Mutating a nanobody against a plant yippee-like protein

The target is Protein yippee-like, from Mesangiospermae: MAELVGPRVYSCCNCRNHVCLHDDIISKAFQGRNGRAFLFSHAMNIVVGPKEDRQLITGLHTVADIYCRDCREVLGWKYERAYEETQKYKEGKFIFEKSKIVKENW

The starting binder is a nanobody (VHH): EVQLLESGGGEVQPGGSLRLSCAASGFTFSSAVMSWYRQAPGKQREWVSTIHPEGRTRYAESVKGRFTISRDNAKNTLYLQMSSLRAEDTAVYYCAAWEVTGTYYVLKDYWGQGTLVTVKP

The predicted pose of the binder on its target:
Amino acid sequence: MAELVGPRVYSCCNCRNHVCLHDDIISKAFQGRNGRAFLFSHAMNIVVGPKEDRQLITGLHTVADIYCRDCREVLGWKYERAYEETQKYKEGKFIFEKSKIVKENW
Amino acid sequence: EVQLLESGGGEVQPGGSLRLSCAASGFTFSSAVMSWYRQAPGKQREWVSTIHPEGRTRYAESVKGRFTISRDNAKNTLYLQMSSLRAEDTAVYYCAAWEVTGTYYVLKDYWGQGTLVTVKP
Repeated sequence: MAELVGPRVYSCCNCRNHVCLHDDIISKAFQGRNGRAFLFSHAMNIVVGPKEDRQLITGLHTVADIYCRDCREVLGWKYERAYEETQKYKEGKFIFEKSKIVKENW
Repeated sequence: EVQLLESGGGEVQPGGSLRLSCAASGFTFSSAVMSWYRQAPGKQREWVSTIHPEGRTRYAESVKGRFTISRDNAKNTLYLQMSSLRAEDTAVYYCAAWEVTGTYYVLKDYWGQGTLVTVKP
């Protein structure tokens, strides 16, 4: 409806596919390859790639890159597993790199 | 053994139409996310259109309203109907496939050899 104030959507920087919501941000205190990254509780219209182990400052994690389902742009990664107990809140959650997403009409 | 074989390219006048086909084998076509990409000489490959297993379609802004993607799961064939063609549409067009299984699937990019479309002035 024209009067609806819908959710604040982020879109893929390449094809404007809707990939995540502002209201699903868990934390803005992350870093990606190309600057700031945000941790999200949910993602849409993405594909999860092969798992890989990554030794981060916060310990060993199993992660998988995530891609736009329409155009294959790499958007960030999913935390598949965190081996340190204090890091398990990340499991099943998604990093989107700020440079890879744009605000859709907000 | 996966194969994607594009056909239907050729020369066409501005404003003309062409229909591209991509014959697929070696994977479960009906569950795949199918896409067209194109690459003009000296440029990076760019996304053109995607059709999902459930039939939802998406288009790059530059082709929206002029191109129509479709699939025939019985024939394992992807199509791109191009109309109102412009010089800027000149490129090699590639078929690409991803198999989809829920929120996770093996990421394998399958690409065809390409078919050349030339729009003459």

The site combines target loops, around Cys15 and from Arg69 to Arg72, with a strand carrying Val47 and Val48. The nanobody's framework and second binding loop, CDR2, meet those loops, while CDR3 also reaches the strand. Numbering is sequential along each chain, with no antibody scheme.

All structures and outcomes here are computed, and none has been tested experimentally. Each mutant is made from and compared with the parent sequence, the best nanobody so far.

1. Problem: What does V33I do in CDR1? Solution: It ranks better and becomes the parent sequence. Val33 only grazes target Arg69, whereas isoleucine rests against it, so the extra carbon probably fills a small gap.

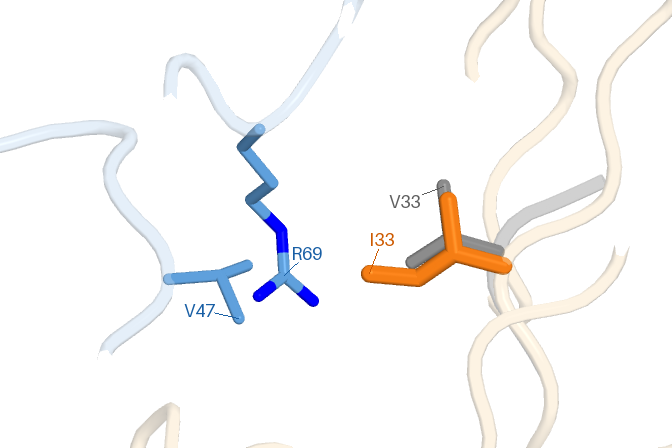
V33I beside target Val47 and Arg69, with the old side chain gray, the new one orange and target residues blue. Throughout, dashed lines are the polar contacts of just the one model drawn; the discussion ignores those that don't recur across predictions.

2. Problem: How does S35G+V106D fare? Solution: It ranks far worse. In the parent sequence, Ser35 brushes target Asp70, while Val106 lies against target Val47 and pairs backbones with Val48. The mutant cannot be placed reliably. A charge may suit that nonpolar strand poorly, though glycine could also loosen CDR1.

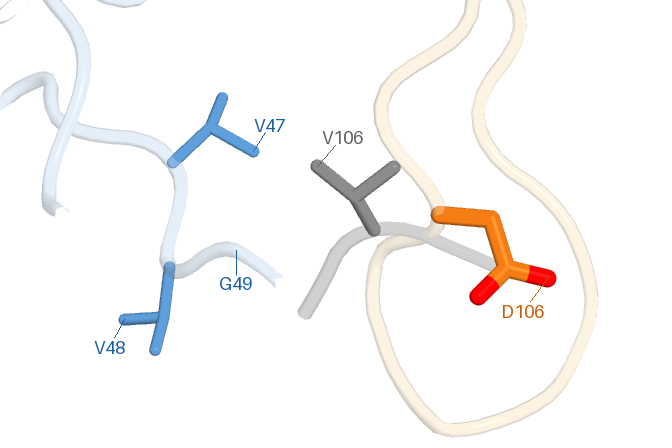
V106D beside target Val47, Val48 and Gly49.

3. Problem: What follows from H52Y+A96D+W98Y? Solution: A large predicted loss, with an uncertain binding mode. Beforehand, His52 hydrogen-bonds to target Arg69 and Asp70, Ala96 grazes target Arg72, and Trp98 covers target Val47, Tyr67, Arg69 and Arg72. No single mutation can be blamed.

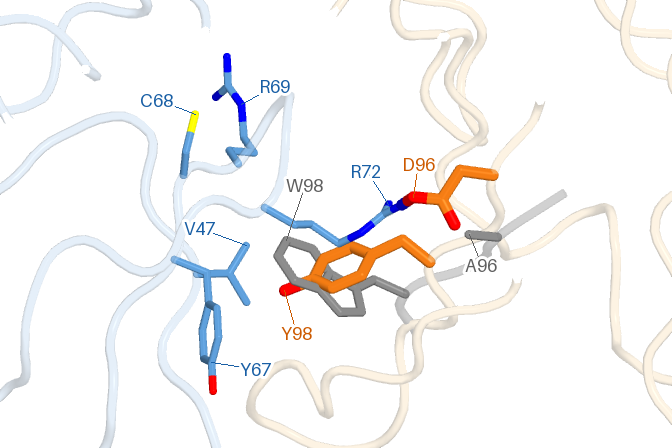
W98Y+A96D near target Val47, Tyr67, Arg69 and Arg72.

4. Problem: How does T50V+T101E+L107V compare? Solution: It is expected to help, and all three mutations are kept. In CDR2, Val50 stays against target Asp70 but lacks threonine's hydrogen bond to that backbone. His52 also loses its bond to target Arg69. CDR3 positions 101 and 107 make no lasting contact before or after, so the contacts leave the gain unexplained.

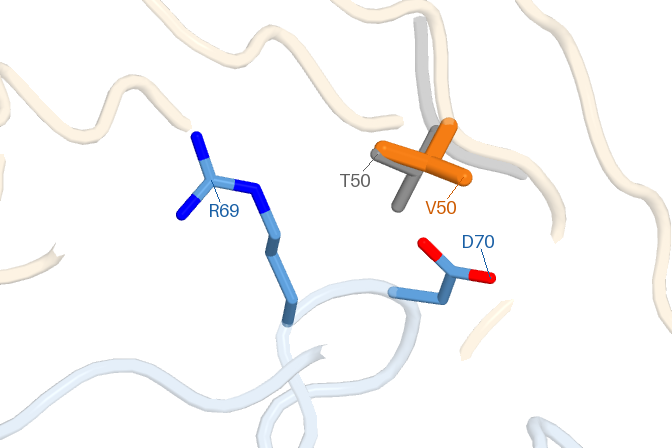
T50V beside target Arg69 and Asp70.

5. Problem: What does W98V+K108G do in CDR3? Solution: It is expected to enhance affinity greatly and becomes the parent sequence. Of tryptophan's target contacts, Val98 keeps only Arg72, and position 108 has no stable contact either way. Elsewhere, Tyr104, Tyr105 and Val106 gain packing against target Phe94, Glu80 and Val48 respectively, while Arg58 loses packing against target Asp70 but keeps its salt bridge. A smaller side chain, a flexible glycine or both may let CDR3 settle onto the strands.

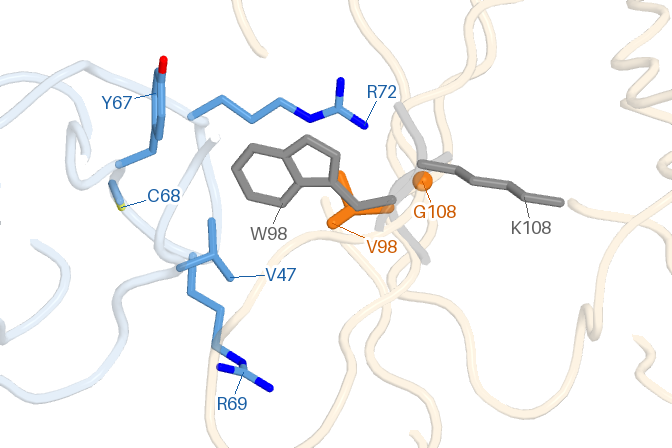
W98V+K108G with target Val47, Tyr67, Arg69 and Arg72.

6. Problem: Where does A96E+T103Y+Y104K rank? Solution: It ranks worse. Glu96 gains a salt bridge to target Arg72, but Tyr37 and Ala97 lose contacts with that arginine. Positions 103 and 104 keep their backbone bonds, yet Lys104 gives up the ring's contacts with target Ile46, Val48, Lys78 and Phe94. The lost packing may outweigh the new charge pair.

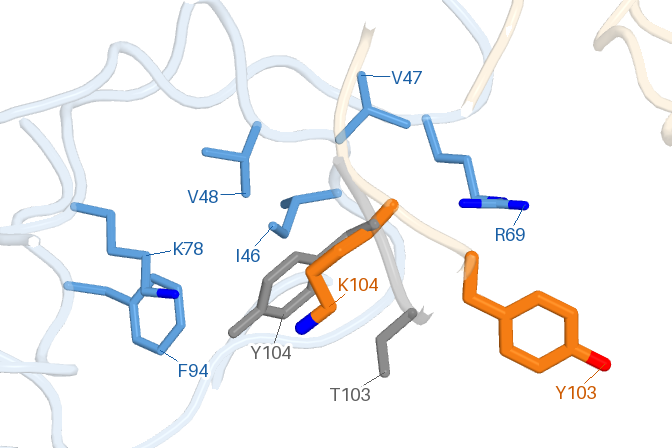
Y104K+T103Y near target Ile46, Val48, Arg69, Lys78 and Phe94.

7. Problem: What is the effect of Y105K? Solution: It is expected to reduce affinity. Tyr105 lies against target Val48 and Glu80 and hydrogen-bonds to Lys78 and Glu80, whereas lysine merely skims Val48. Although Tyr104 gains a bond to target Lys78, a flexible positive side chain seems a poor substitute for the ring and hydroxyl.

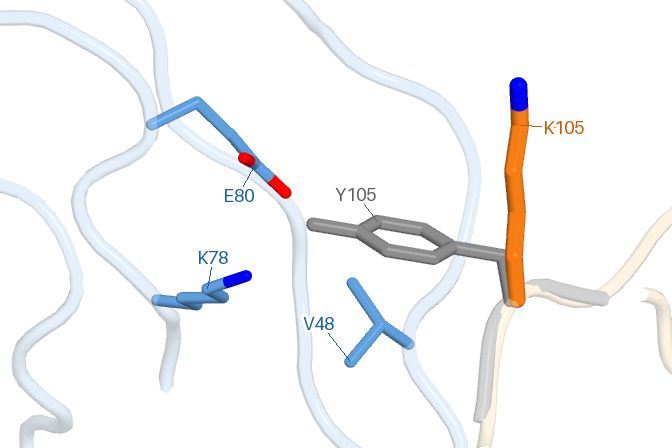
Y105K beside target Val48, Lys78 and Glu80.

8. Problem: How does I33N+R58Y+V106I perform? Solution: It ranks far worse, with no dependable placement. The mutations replace Ile33 against target Arg69, Val106 on the target strand, and Arg58, which forms a salt bridge with target Asp70. Tyrosine cannot supply that charge, one of several possible causes.

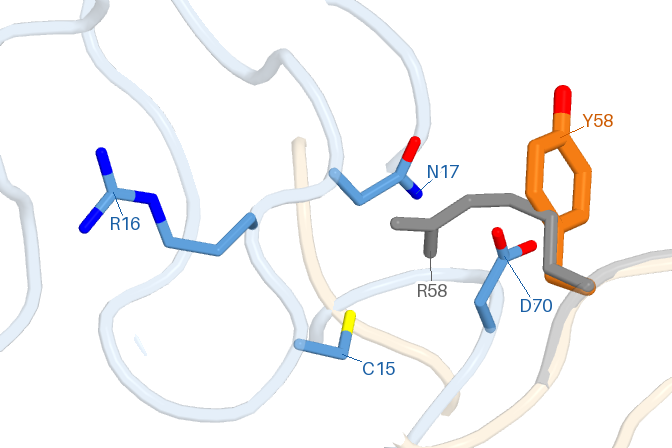
R58Y, overlaid on the parent pose, near target Cys15, Asn17 and Asp70.

9. Problem: What happens with I33V+Y104G? Solution: The mutant is expected to be a much weaker binder. Val33 retains little contact with target Arg69. Gly104 keeps its backbone bond to target Val48 but loses all the ring's packing, suggesting that backbone pairing cannot replace it. Undoing the first mutation may also contribute.

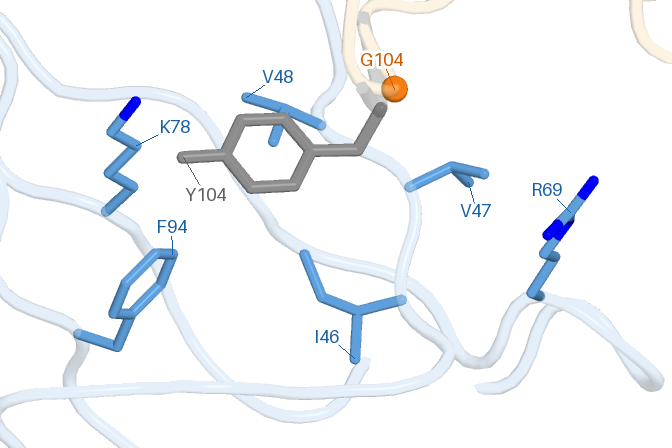
Y104G near target Ile46, Val48, Lys78 and Phe94.

10. Problem: What comes of R56K+A97V? Solution: A large predicted loss, leaving the complex unresolved. In the parent sequence, Arg56 hardly meets target Asp70, and Ala97 bonds to target Arg72 through its backbone. These contacts do not explain so large an effect.

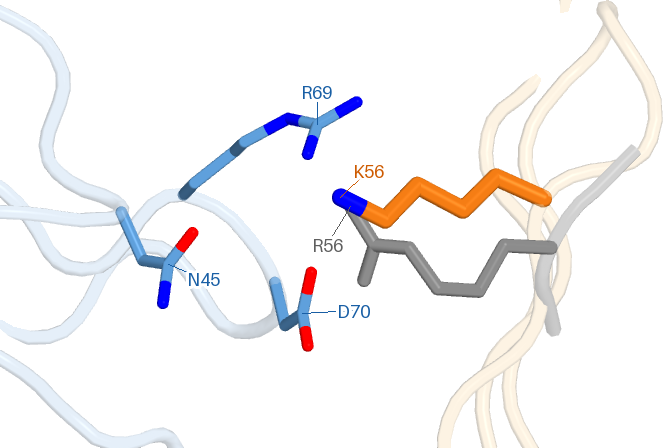
R56K near target Asn45, Arg69 and Asp70.

11. Problem: How does I33Q+T103Q compare? Solution: It ranks far worse, and its contacts are uncertain. Both positions originally meet target Arg69, Ile33 through packing and Thr103 through a backbone hydrogen bond. Longer, polar glutamine may fit poorly in place of either branched residue.

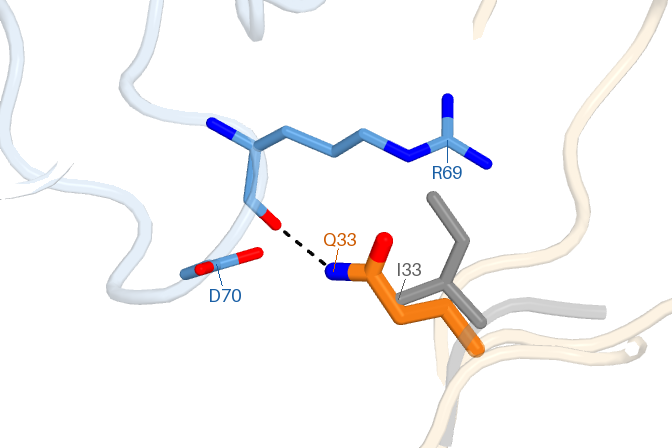
I33Q beside target Arg69 and Asp70.

12. Problem: What does V50D+R56K+Y105R do? Solution: It is expected to hurt badly, and no reliable arrangement emerges. Asp50 would put a negative charge where valine touches target Asp70, while Arg105 removes the ring from target Val48 and Glu80. Either could matter, and R56K cannot be excluded.

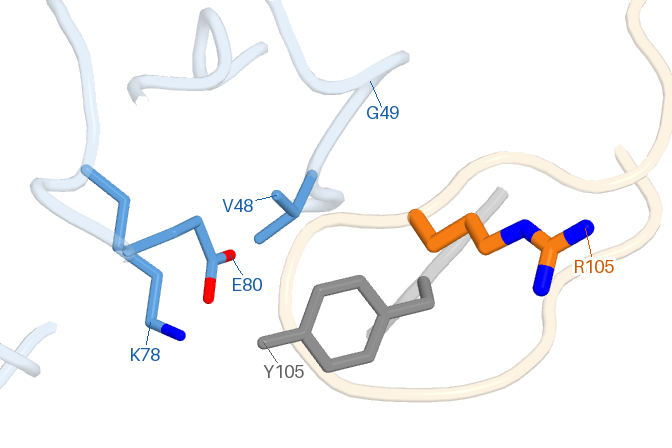
Y105R, overlaid on the parent pose, near target Val48, Lys78 and Glu80.

13. Problem: Where does R58W+Y104M rank? Solution: Far worse, without a trustworthy pose. Tryptophan cannot reproduce the salt bridge from Arg58 to target Asp70, and methionine lacks the flat ring that Tyr104 sets against the target strands. Both parts of the interface may suffer.

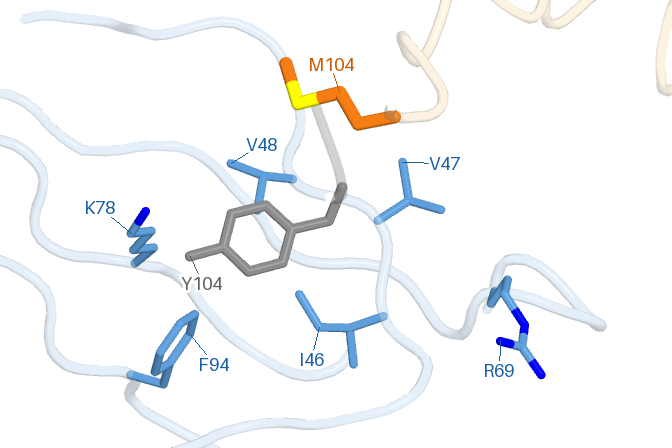
Y104M near target Ile46, Val48, Lys78 and Phe94.

14. Problem: What about D109K+Y110M, at the end of CDR3? Solution: It is expected to reduce affinity sharply. In the parent sequence, Asp109 forms a salt bridge with target Arg72, which Tyr110 only brushes. The mutant's placement is uncertain, but reversing the charge plausibly turns attraction into repulsion.

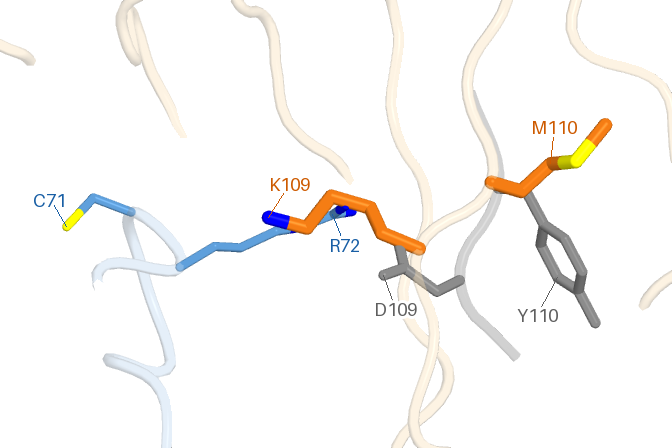
D109K+Y110M, overlaid on the parent pose, near target Cys71 and Arg72.

15. Problem: How does H52T+R58K+G108K fare? Solution: It ranks far worse and finds no convincing fit. His52 and Arg58 both bond to target Asp70 beforehand, while Gly108 has no lasting contact. Lys58 keeps the charge but perhaps not arginine's bonding geometry, Thr52 may fall short, and Lys108 may restrict CDR3.

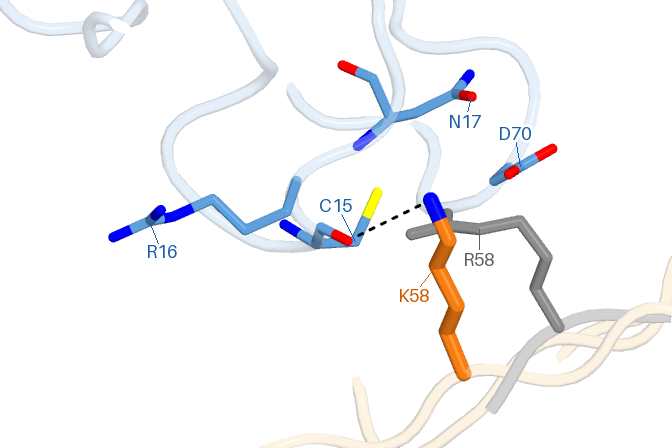
R58K near target Cys15, Asn17 and Asp70.

16. Problem: What follows from R58G+D109G? Solution: A large predicted loss, with no clear binding mode. The glycines remove the side chains that form salt bridges with target Asp70 and Arg72. Those pairs probably matter, though their shares cannot be separated.

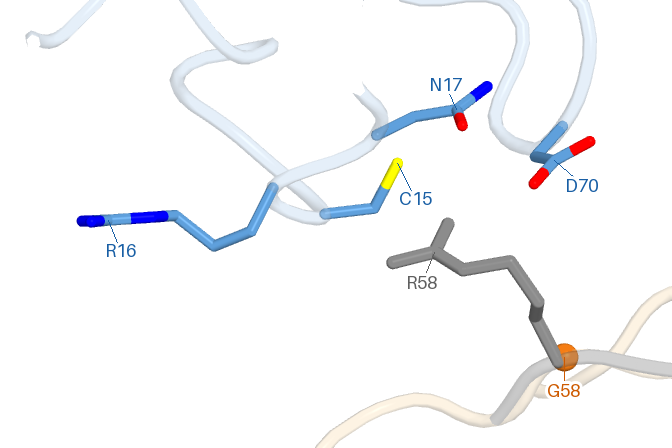
R58G, overlaid on the parent pose, near target Cys15, Asn17 and Asp70.

17. Problem: What is the effect of A96K+V98A? Solution: The mutant is expected to be a far weaker binder, and its pose is doubtful. Ala96 grazes target Arg72 and Val98 leans on it, so lysine may add crowding and like charge while alanine withdraws packing.

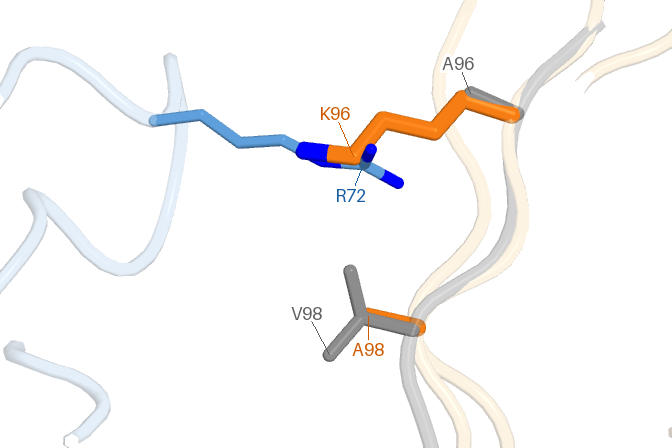
A96K+V98A, overlaid on the parent pose, beside target Arg72.

18. Problem: What does V50H do in CDR2? Solution: It ranks far worse. Val50 sits against target Asp70, but the histidine mutant cannot be positioned with confidence. Since threonine and valine both fit here, the ring is probably too bulky.

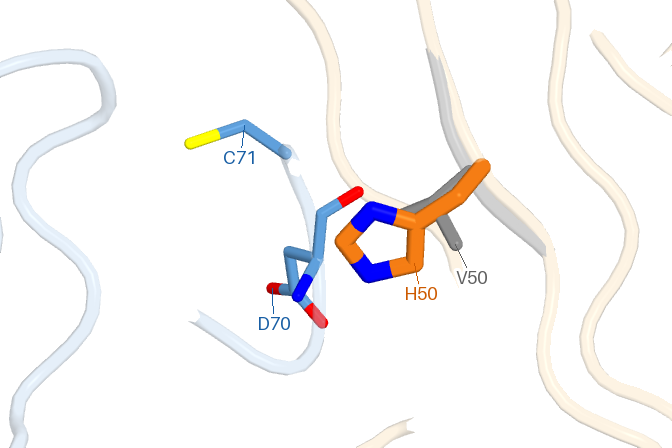
V50H, overlaid on the parent pose, beside target Asp70 and Cys71.

The best design is mutant 5, carrying V33I+T50V+W98V+T101E+L107V+K108G. It ranks far better than the start, and its interface is predicted with confidence.

Its sequence is: EVQLLESGGGEVQPGGSLRLSCAASGFTFSSAIMSWYRQAPGKQREWVSVIHPEGRTRYAESVKGRFTISRDNAKNTLYLQMSSLRAEDTAVYYCAAVEVEGTYYVVGDYWGQGTLVTVKP

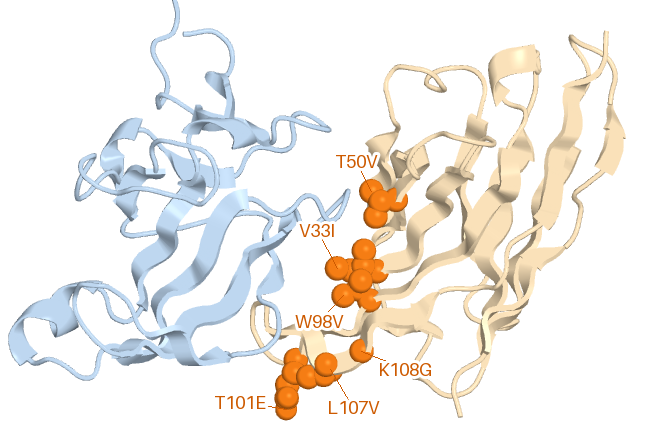
The final complex, with the target pale blue, the binder pale orange and side chains that differ from the start as orange spheres.

What does this target want from a binder? At its loops, the predictions favor complementary charges: binder Arg58 for target Asp70, and binder Asp109 for target Arg72. Around these they favor branched nonpolar side chains, with binder Ile33, Val50 and Val98 against target Arg69, Asp70 and Arg72 respectively. Binder Tyr37, Trp47 and His52 add hydrogen bonds and packing.

On the strands, the predictions favor aromatic rings at binder positions 104 and 105, nonpolar Val106, and backbone pairing with target Val48. They disfavor removing those rings, placing bulk at binder position 50, and disrupting the salt bridges or adding like charges beside them. Only V33I, Y105K and V50H are tested alone, so the other preferences are inferred from combined mutations and modelled contacts.